User: The site on this target, an IrrE N-terminal-like domain-containing protein from Oscillospiraceae, mixes greasy side chains with charged groups and open loop backbone. How can a minibinder cover the hydrocarbon while satisfying the polar groups beside it?

Target sequence: MERFKSAADALVERFHTADPFALCGFLDVELLELPLPARIRGFYASPLGVPIVYLNSGLSDPKERAAVCAHELGHALLHTGYNSFFLKQSTDFVTARYEREADLFAGFLLLDRQTLADCRANGWTVEQVSRYTALPPRVVEQCLRERGPV

Starting binder: GKIDEENIRRINNAYFPLLGILLKILEAFGKNKEVKDIKKFHDEVAKRGLKQSDMKKVKKNIDKLLPLLEEVLEAKPEEFDKFRGGASLKKN

A model of the two together, with the target as the first chain:
Amino acid sequence: MERFKSAADALVERFHTADPFALCGFLDVELLELPLPARIRGFYASPLGVPIVYLNSGLSDPKERAAVCAHELGHALLHTGYNSFFLKQSTDFVTARYEREADLFAGFLLLDRQTLADCRANGWTVEQVSRYTALPPRVVEQCLRERGPV
Amino acid sequence: GKIDEENIRRINNAYFPLLGILLKILEAFGKNKEVKDIKKFHDEVAKRGLKQSDMKKVKKNIDKLLPLLEEVLEAKPEEFDKFRGGASLKKN
């Protein structure tokens, strides 16, 4: 938990942005946008050790684009060498853990203290924040618990 | 210019690995017959080394594989979720 929060906070402090697209550029994470089947929003792979984020160019919502990009960037930072599509030998345990970690990284990156303060000032529920940010409700709830009041 | 050349290099570096990824997924979901010729192409290129002149056919073959991937996603969404360690999917 603290590992993912600290990783996100360190990036924002170092690069002065929470924009996952800009962060990919600063971190030399390859980004390719292309038309994928509508059900695939994006994915991560690191063939030959090169981290690559693939993003569906059909995503039109900027919040969803950011949430997906941040999730995949989480894999690039936390799961170097992970190659999810080839790892049938990975247990369901490892896959579920890595997805939770990437979700939490994206949550802590995109729900910084200022964003959470704004959501609280507006009285938004977890569901409303989830719809606004395109982050899963469980991730929003976890980030609210961990960051607390400003 | 230099920015254009760097962007072209990035595109080339990501497209060929994507072709390999799609082939492995589709083979895992039983599409071996359907992808046989593209797999042969991929393996030949991987062995001899990717050339810039291959990129048009690499992209064309990706376009042929994407509909097959869509079929798999529609037919077996729960099984695909087990491969999604780096994939973000729309919920069913």

Model: We can examine that by comparing each candidate with the best design so far. All structures and binding outcomes here are computed, not measured.

User: Does I11R make this a weaker binder?

Model: No, it is predicted to be stronger. In binder helix 1, Ile11 has no steady partner, whereas Arg11 rests against target Leu32. Binder Ser88 also gains contact with target Gly42. A polar side chain may suit this position better than isoleucine. I11R is carried forward.

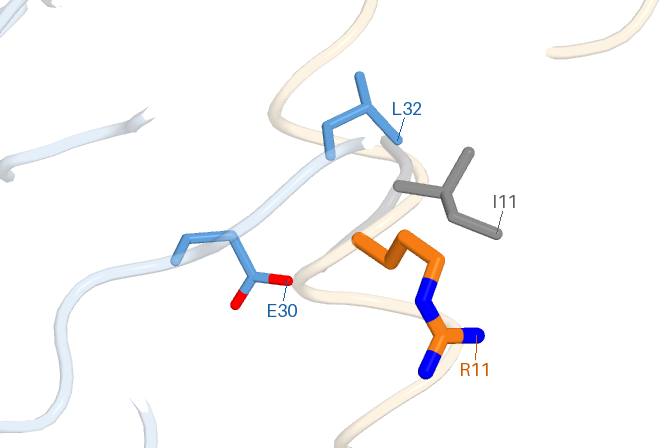
I11R near target Glu30 and Leu32, with the old side chain gray, the new one orange and target residues blue. Each close-up shows one of several predicted models, with close polar atoms joined by dashes; some don't hold up in repeat predictions, and the text doesn't count them.

User: Does L66V make a better or a worse binder?

Model: A worse one, as modelled. Leu66, in binder helix 3, grazes target Pro35, Leu36 and Pro37, while valine meets only Pro37. Leucine's longer reach may help seat the helix against this loop, so it stays.

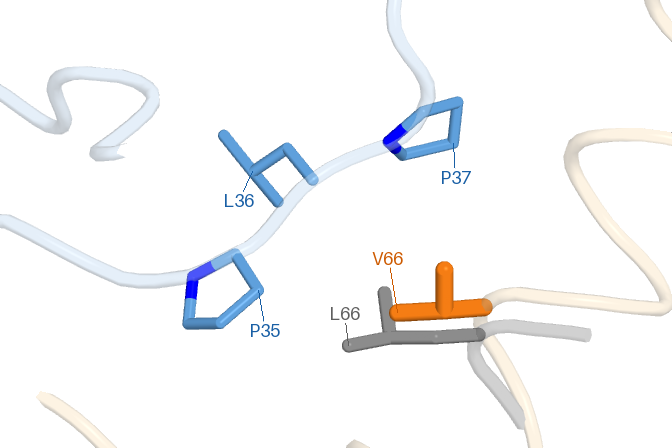
L66V beside target Pro35, Leu36 and Pro37.

User: After L73R, does binding go down?

Model: Yes, predicted binding falls sharply. Leu73, in binder helix 3, lies against target Pro37, Arg39 and Ile40. The arginine variant cannot be placed reliably, so its contacts are unknown. Plausibly, a positive charge is unwelcome on a nonpolar patch beside a target arginine.

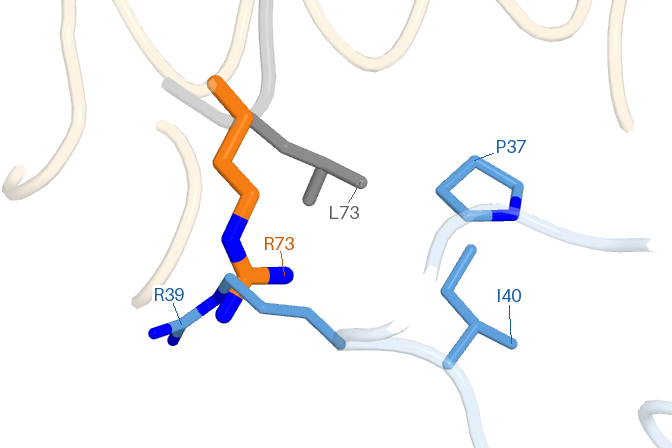
L73R laid onto the earlier design's pose, with target Pro37, Arg39 and Ile40.

User: True or false: K24A costs the binder some binding.

Model: True, a loss is predicted. Lys24, in binder helix 1, leans on target Phe86, while alanine makes no lasting contact. Alanine may be too small or too nonpolar here, though this comparison cannot show that the lost contact is the cause.

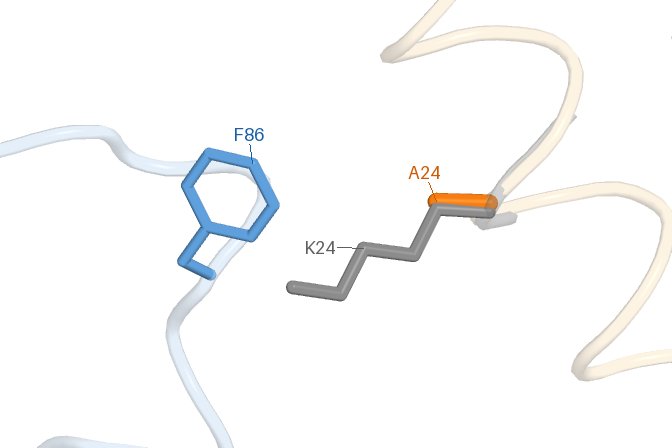
K24A beside target Phe86.

User: Can F80V be regarded as beneficial?

Model: No, it is expected to be detrimental. Phe80, in binder helix 4, covers target Ile40 and Phe85. Valine holds neither, and binder Lys90 also loses contact with target Arg41. The large ring probably fills a hydrophobic space that valine cannot span.

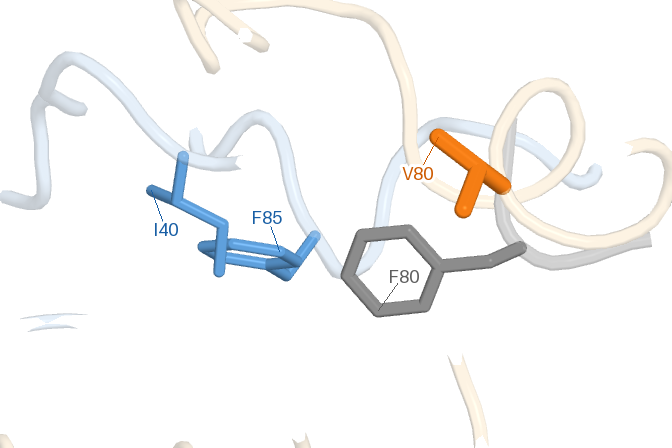
F80V with target Ile40 and Phe85.

User: Rate I21L: helps, hurts or neutral?

Model: It hurts predicted binding. Ile21, in binder helix 1, touches target Phe85 and Phe86. Leucine keeps both and adds target Phe43, so the contacts do not explain the decline. Isoleucine's branching may simply fit these rings better.

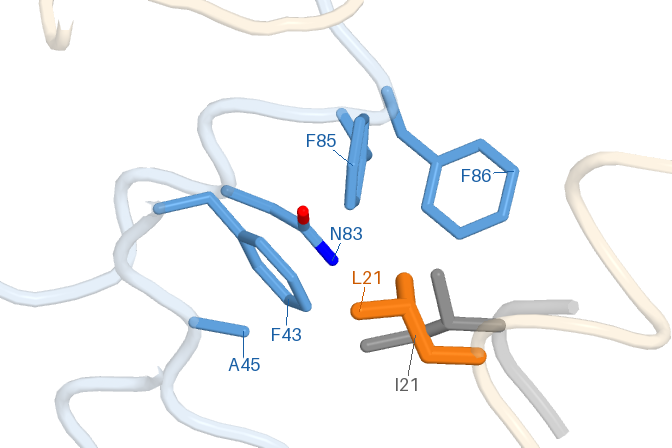
I21L among target Phe43, Ala45, Asn83, Phe85 and Phe86.

User: Is the binder weaker with Y15Q?

Model: Yes, it is modelled as weaker. Both side chains reach target Leu32 from binder helix 1, but with glutamine, binder Arg11 loses its own contact with that leucine. Tyrosine's ring may offer a broader nonpolar face and help position its neighbour.

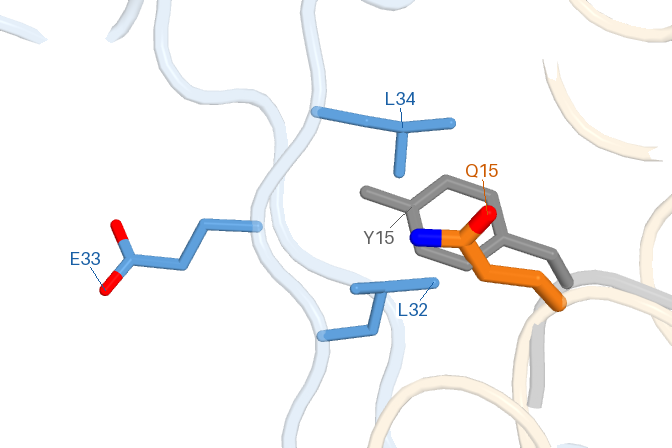
Y15Q along target Leu32, Glu33 and Leu34.

User: Is the binder better or worse with L66A?

Model: Far worse, by prediction. Binder Leu66 only brushes target Pro35, Leu36 and Pro37, yet with alanine no trustworthy bound arrangement emerges. The penalty grows as the side chain shrinks from valine to alanine, suggesting that bulk here supports the binder's fold or its seating.

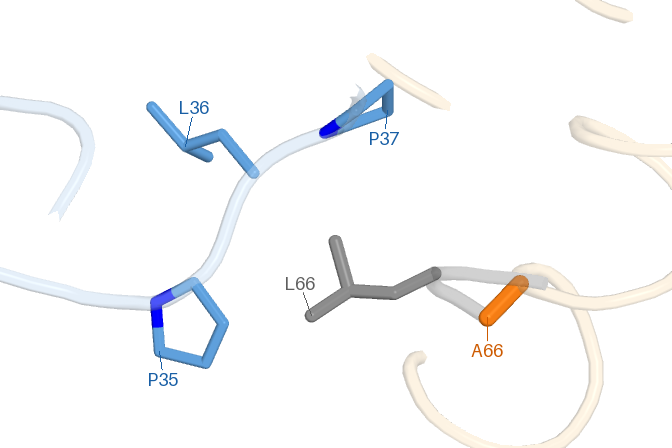
L66A beside target Pro35, Leu36 and Pro37.

User: Does binding drop after I25A/R84A?

Model: No, computed binding rises. In binder helix 1, Ala25 keeps isoleucine's contact with target Phe85. In helix 4, binder Arg84 skims target Ser84 and Leu87, whereas Ala84 skims target Ser84, Phe85 and Lys88. Smaller side chains may let this target loop settle more comfortably, but neither edit can be credited alone. Both join I11R in the best design so far.

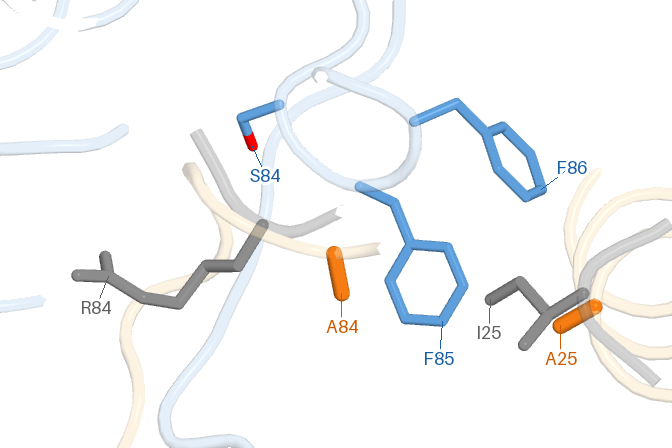
I25A/R84A around target Ser84, Phe85 and Phe86.

User: True or false: L73I gives up some binding.

Model: False, a gain is predicted. Binder Leu73 now touches target Pro37 and Ile40, while isoleucine touches Pro37 and Arg39. Elsewhere, binder Asp81 gains a salt bridge to target Arg39, and backbone hydrogen bonds form from binder Phe83 to target Leu87 and from binder Lys90 to target Arg39. A differently shaped hydrocarbon may align these polar partners better. L73I is carried forward.

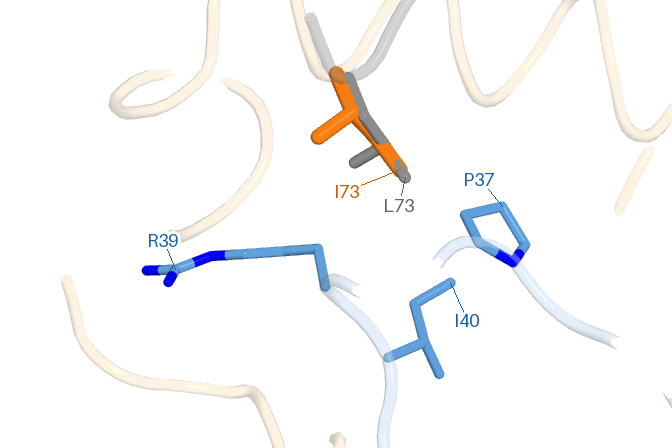
L73I with target Pro37, Arg39 and Ile40.

User: Is G86H beneficial for engaging the target?

Model: It is predicted to be inconsequential. Gly86, in the binder's tail loop, hydrogen-bonds through its backbone to target Ser84. Histidine keeps a backbone bond there, touches target Leu87, and hydrogen-bonds to target Tyr82, Thr95 and Glu99. However, binder Ala14 loses target Leu32, and binder Lys90 loses a bond to target Arg39. Those losses, or the cost of stripping water from polar groups, may cancel the gains. Glycine stays.

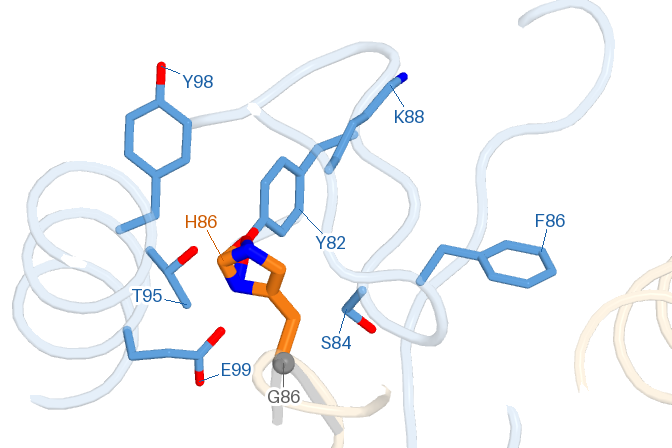
G86H among target residues including Tyr82, Ser84, Thr95 and Glu99.

User: Does K24H help, hurt or do neither?

Model: Neither, in the predictions. Histidine gives up binder Lys24's contact with target Phe86, just as alanine does, but without the penalty. That contact therefore seems dispensable, and size or polarity may matter more. Lysine stays.

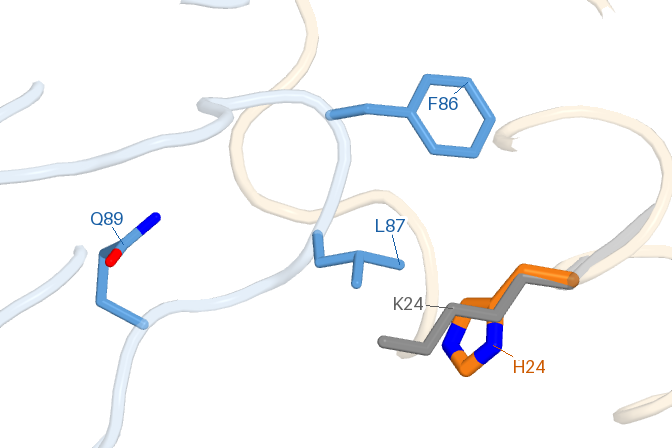
K24H near target Phe86, Leu87 and Gln89.

User: Would K82I weaken the binder?

Model: No, it is modelled as equivalent and is not kept. In binder helix 4, a glancing contact with target Leu87 becomes one with target Lys88, and binder Phe83 loses its backbone bond to target Leu87. The position seems too peripheral to reward a hydrophobic side chain.

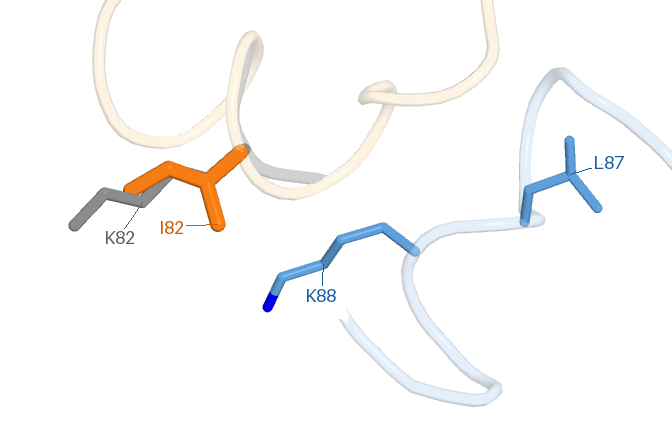
K82I beside target Leu87 and Lys88.

User: Does R10H/R11K give a better or a worse binder?

Model: Neither, as predicted binding stays comparable. Binder Arg10 forms a salt bridge with target Glu30, while His10 finds no steady partner. Binder Lys11 leaves target Leu32 to touch Glu30 and form a salt bridge with target Asp28. Binder Lys90 also loses a bond to target Arg39. One charge pair may replace the other, though the edits are not separated. Both arginines stay.

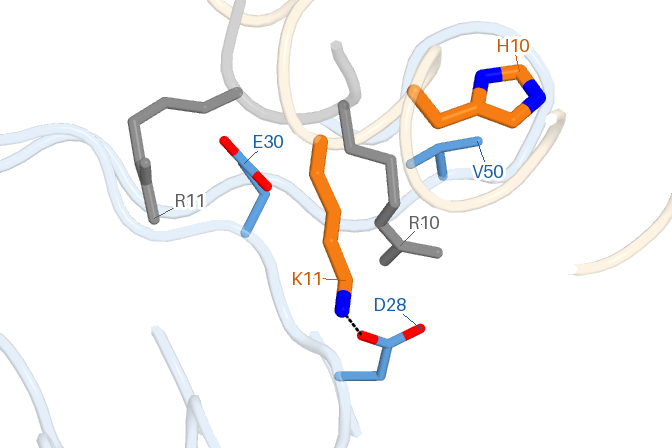
R10H/R11K near target Asp28, Glu30 and Val50, with the old binder laid onto the new pose.

User: With A14E/L89A, does binding decrease?

Model: Yes, a large decrease is predicted. Ala14, in binder helix 1, nestles against target Leu32 and Ile52. Glutamate keeps Leu32 and the backbone bond to target Tyr54, but loses Ile52 and brings its negative charge close to target Glu30.

In the tail, binder Leu89 covers target Ile40 and makes a backbone hydrogen bond to target Arg41, whereas alanine only grazes Arg41. Backbone pairing also breaks between binder Gly86 and target Ser84, and between binder Ser88 and target Arg41, while binder Arg11 leaves target Leu32. Charge repulsion and a loosened tail could both contribute.

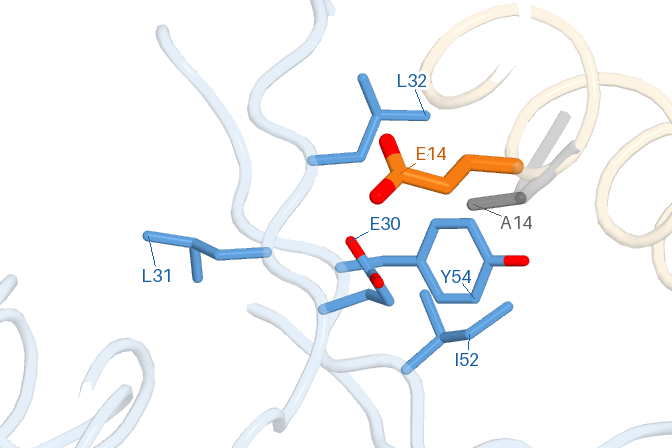
A14E among target Glu30, Leu31, Leu32, Ile52 and Tyr54.

User: True or false: P17M/E70W costs some binding.

Model: False, binding is expected to hold level. In binder helix 1, Met17 keeps proline's contact with target Pro47 and adds Ile52. In binder helix 3, Trp70 keeps glutamate's contact with target Pro37 and adds Ala38. The contacts do not explain why this extra coverage brings no gain. Neither edit is kept.

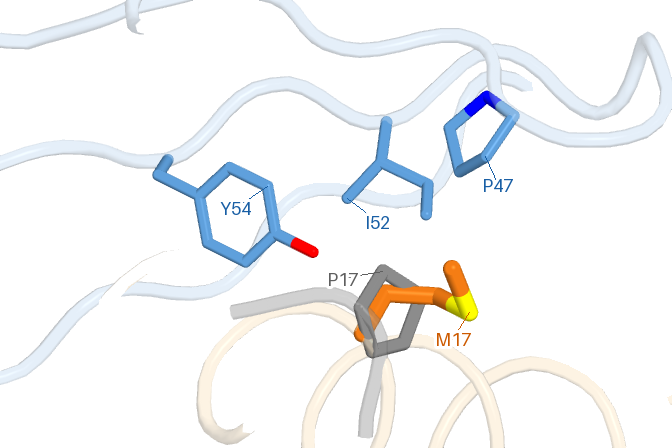
P17M near target Pro47, Ile52 and Tyr54.

User: Does A87V count as beneficial?

Model: No, it makes little computed difference. Ala87, in the binder's tail, touches target Phe85 and pairs with the backbone of target Ser84. Valine instead meets target Ile40 and Phe43. Binder Ile73 gains target Ile40, while binder Ala84 loses target Phe85. This looks like an even trade, and alanine stays.

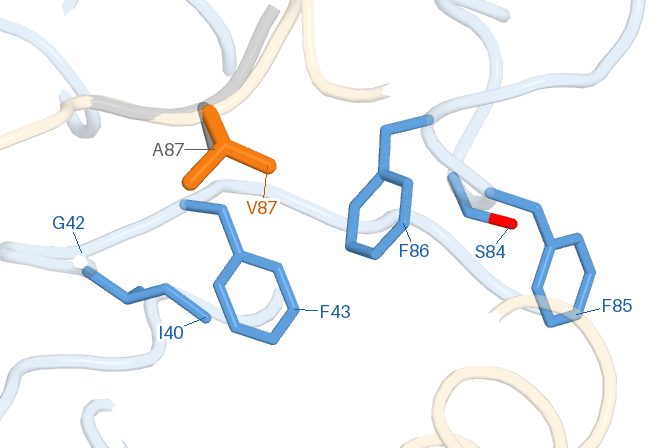
A87V among target residues including Ile40, Phe43, Ser84 and Phe85.

User: How does R11S rate: helpful, harmful or neutral?

Model: Neutral, as predicted. Serine scarcely reaches target Leu32, where binder Arg11 rests, but binder Ala14 and Pro17 gain contacts with target Tyr54 and Ile52, respectively. Arginine's advantage over isoleucine may thus owe more to polarity than to reach. Arginine stays.

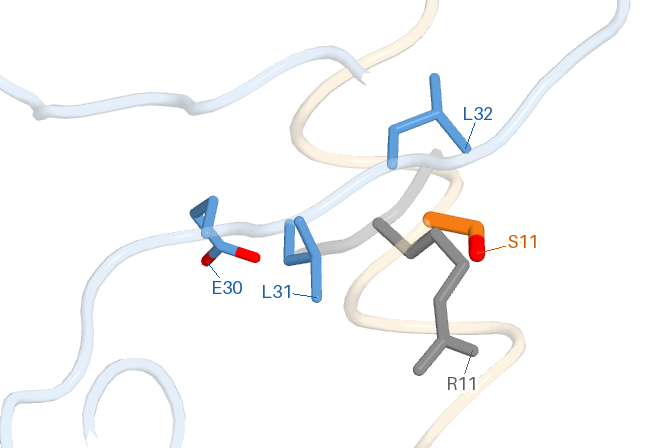
R11S beside target Glu30, Leu31 and Leu32.

User: Which candidate is best overall?

Model: The one carrying I11R/I25A/L73I/R84A. It is predicted to bind far better than the start, with a confidently modelled interface.

Its sequence: GKIDEENIRRRNNAYFPLLGILLKALEAFGKNKEVKDIKKFHDEVAKRGLKQSDMKKVKKNIDKLLPLLEEVIEAKPEEFDKFAGGASLKKN

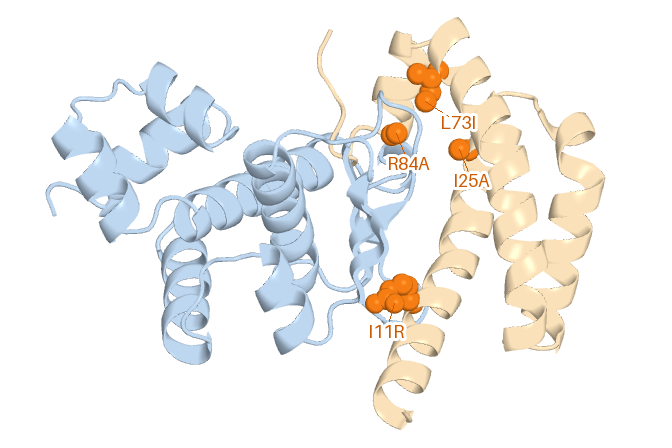
The whole final complex, with the target pale blue, the binder pale orange and the side chains that differ from the start as orange spheres.

User: What does this target want from a binder?

Model: The predictions favor well-fitted hydrophobic side chains with polar support. Along binder helix 1, a small Ala14, an aromatic Tyr15 and Leu18 cover the target strands around Leu32, Leu34, Ile52 and Tyr54. Binder Ile21 meets target Phe43, Phe85 and Phe86. At target Pro37, Arg39 and Ile40, they favor isoleucine at binder position 73 and a large ring at 80, with leucine's bulk at 66.

The binder's tail adds backbone hydrogen bonds to target Arg39, Arg41, Gly42 and Ser84, with binder Leu89 covering target Ile40. Binder Arg10 and Asp81 pair with the opposite charges of target Glu30 and Arg39. Binder position 11 appears to suit polar residues, 24 accepts lysine or histidine, and alanines at 25 and 84 are favored as a pair.

The predictions argue against shrinking binder positions 66 or 80, and against arginine at 73, alanine at 24, leucine at 21, glutamine at 15, or glutamate at 14 together with alanine at 89. Extra contacts alone do not reliably improve predicted binding.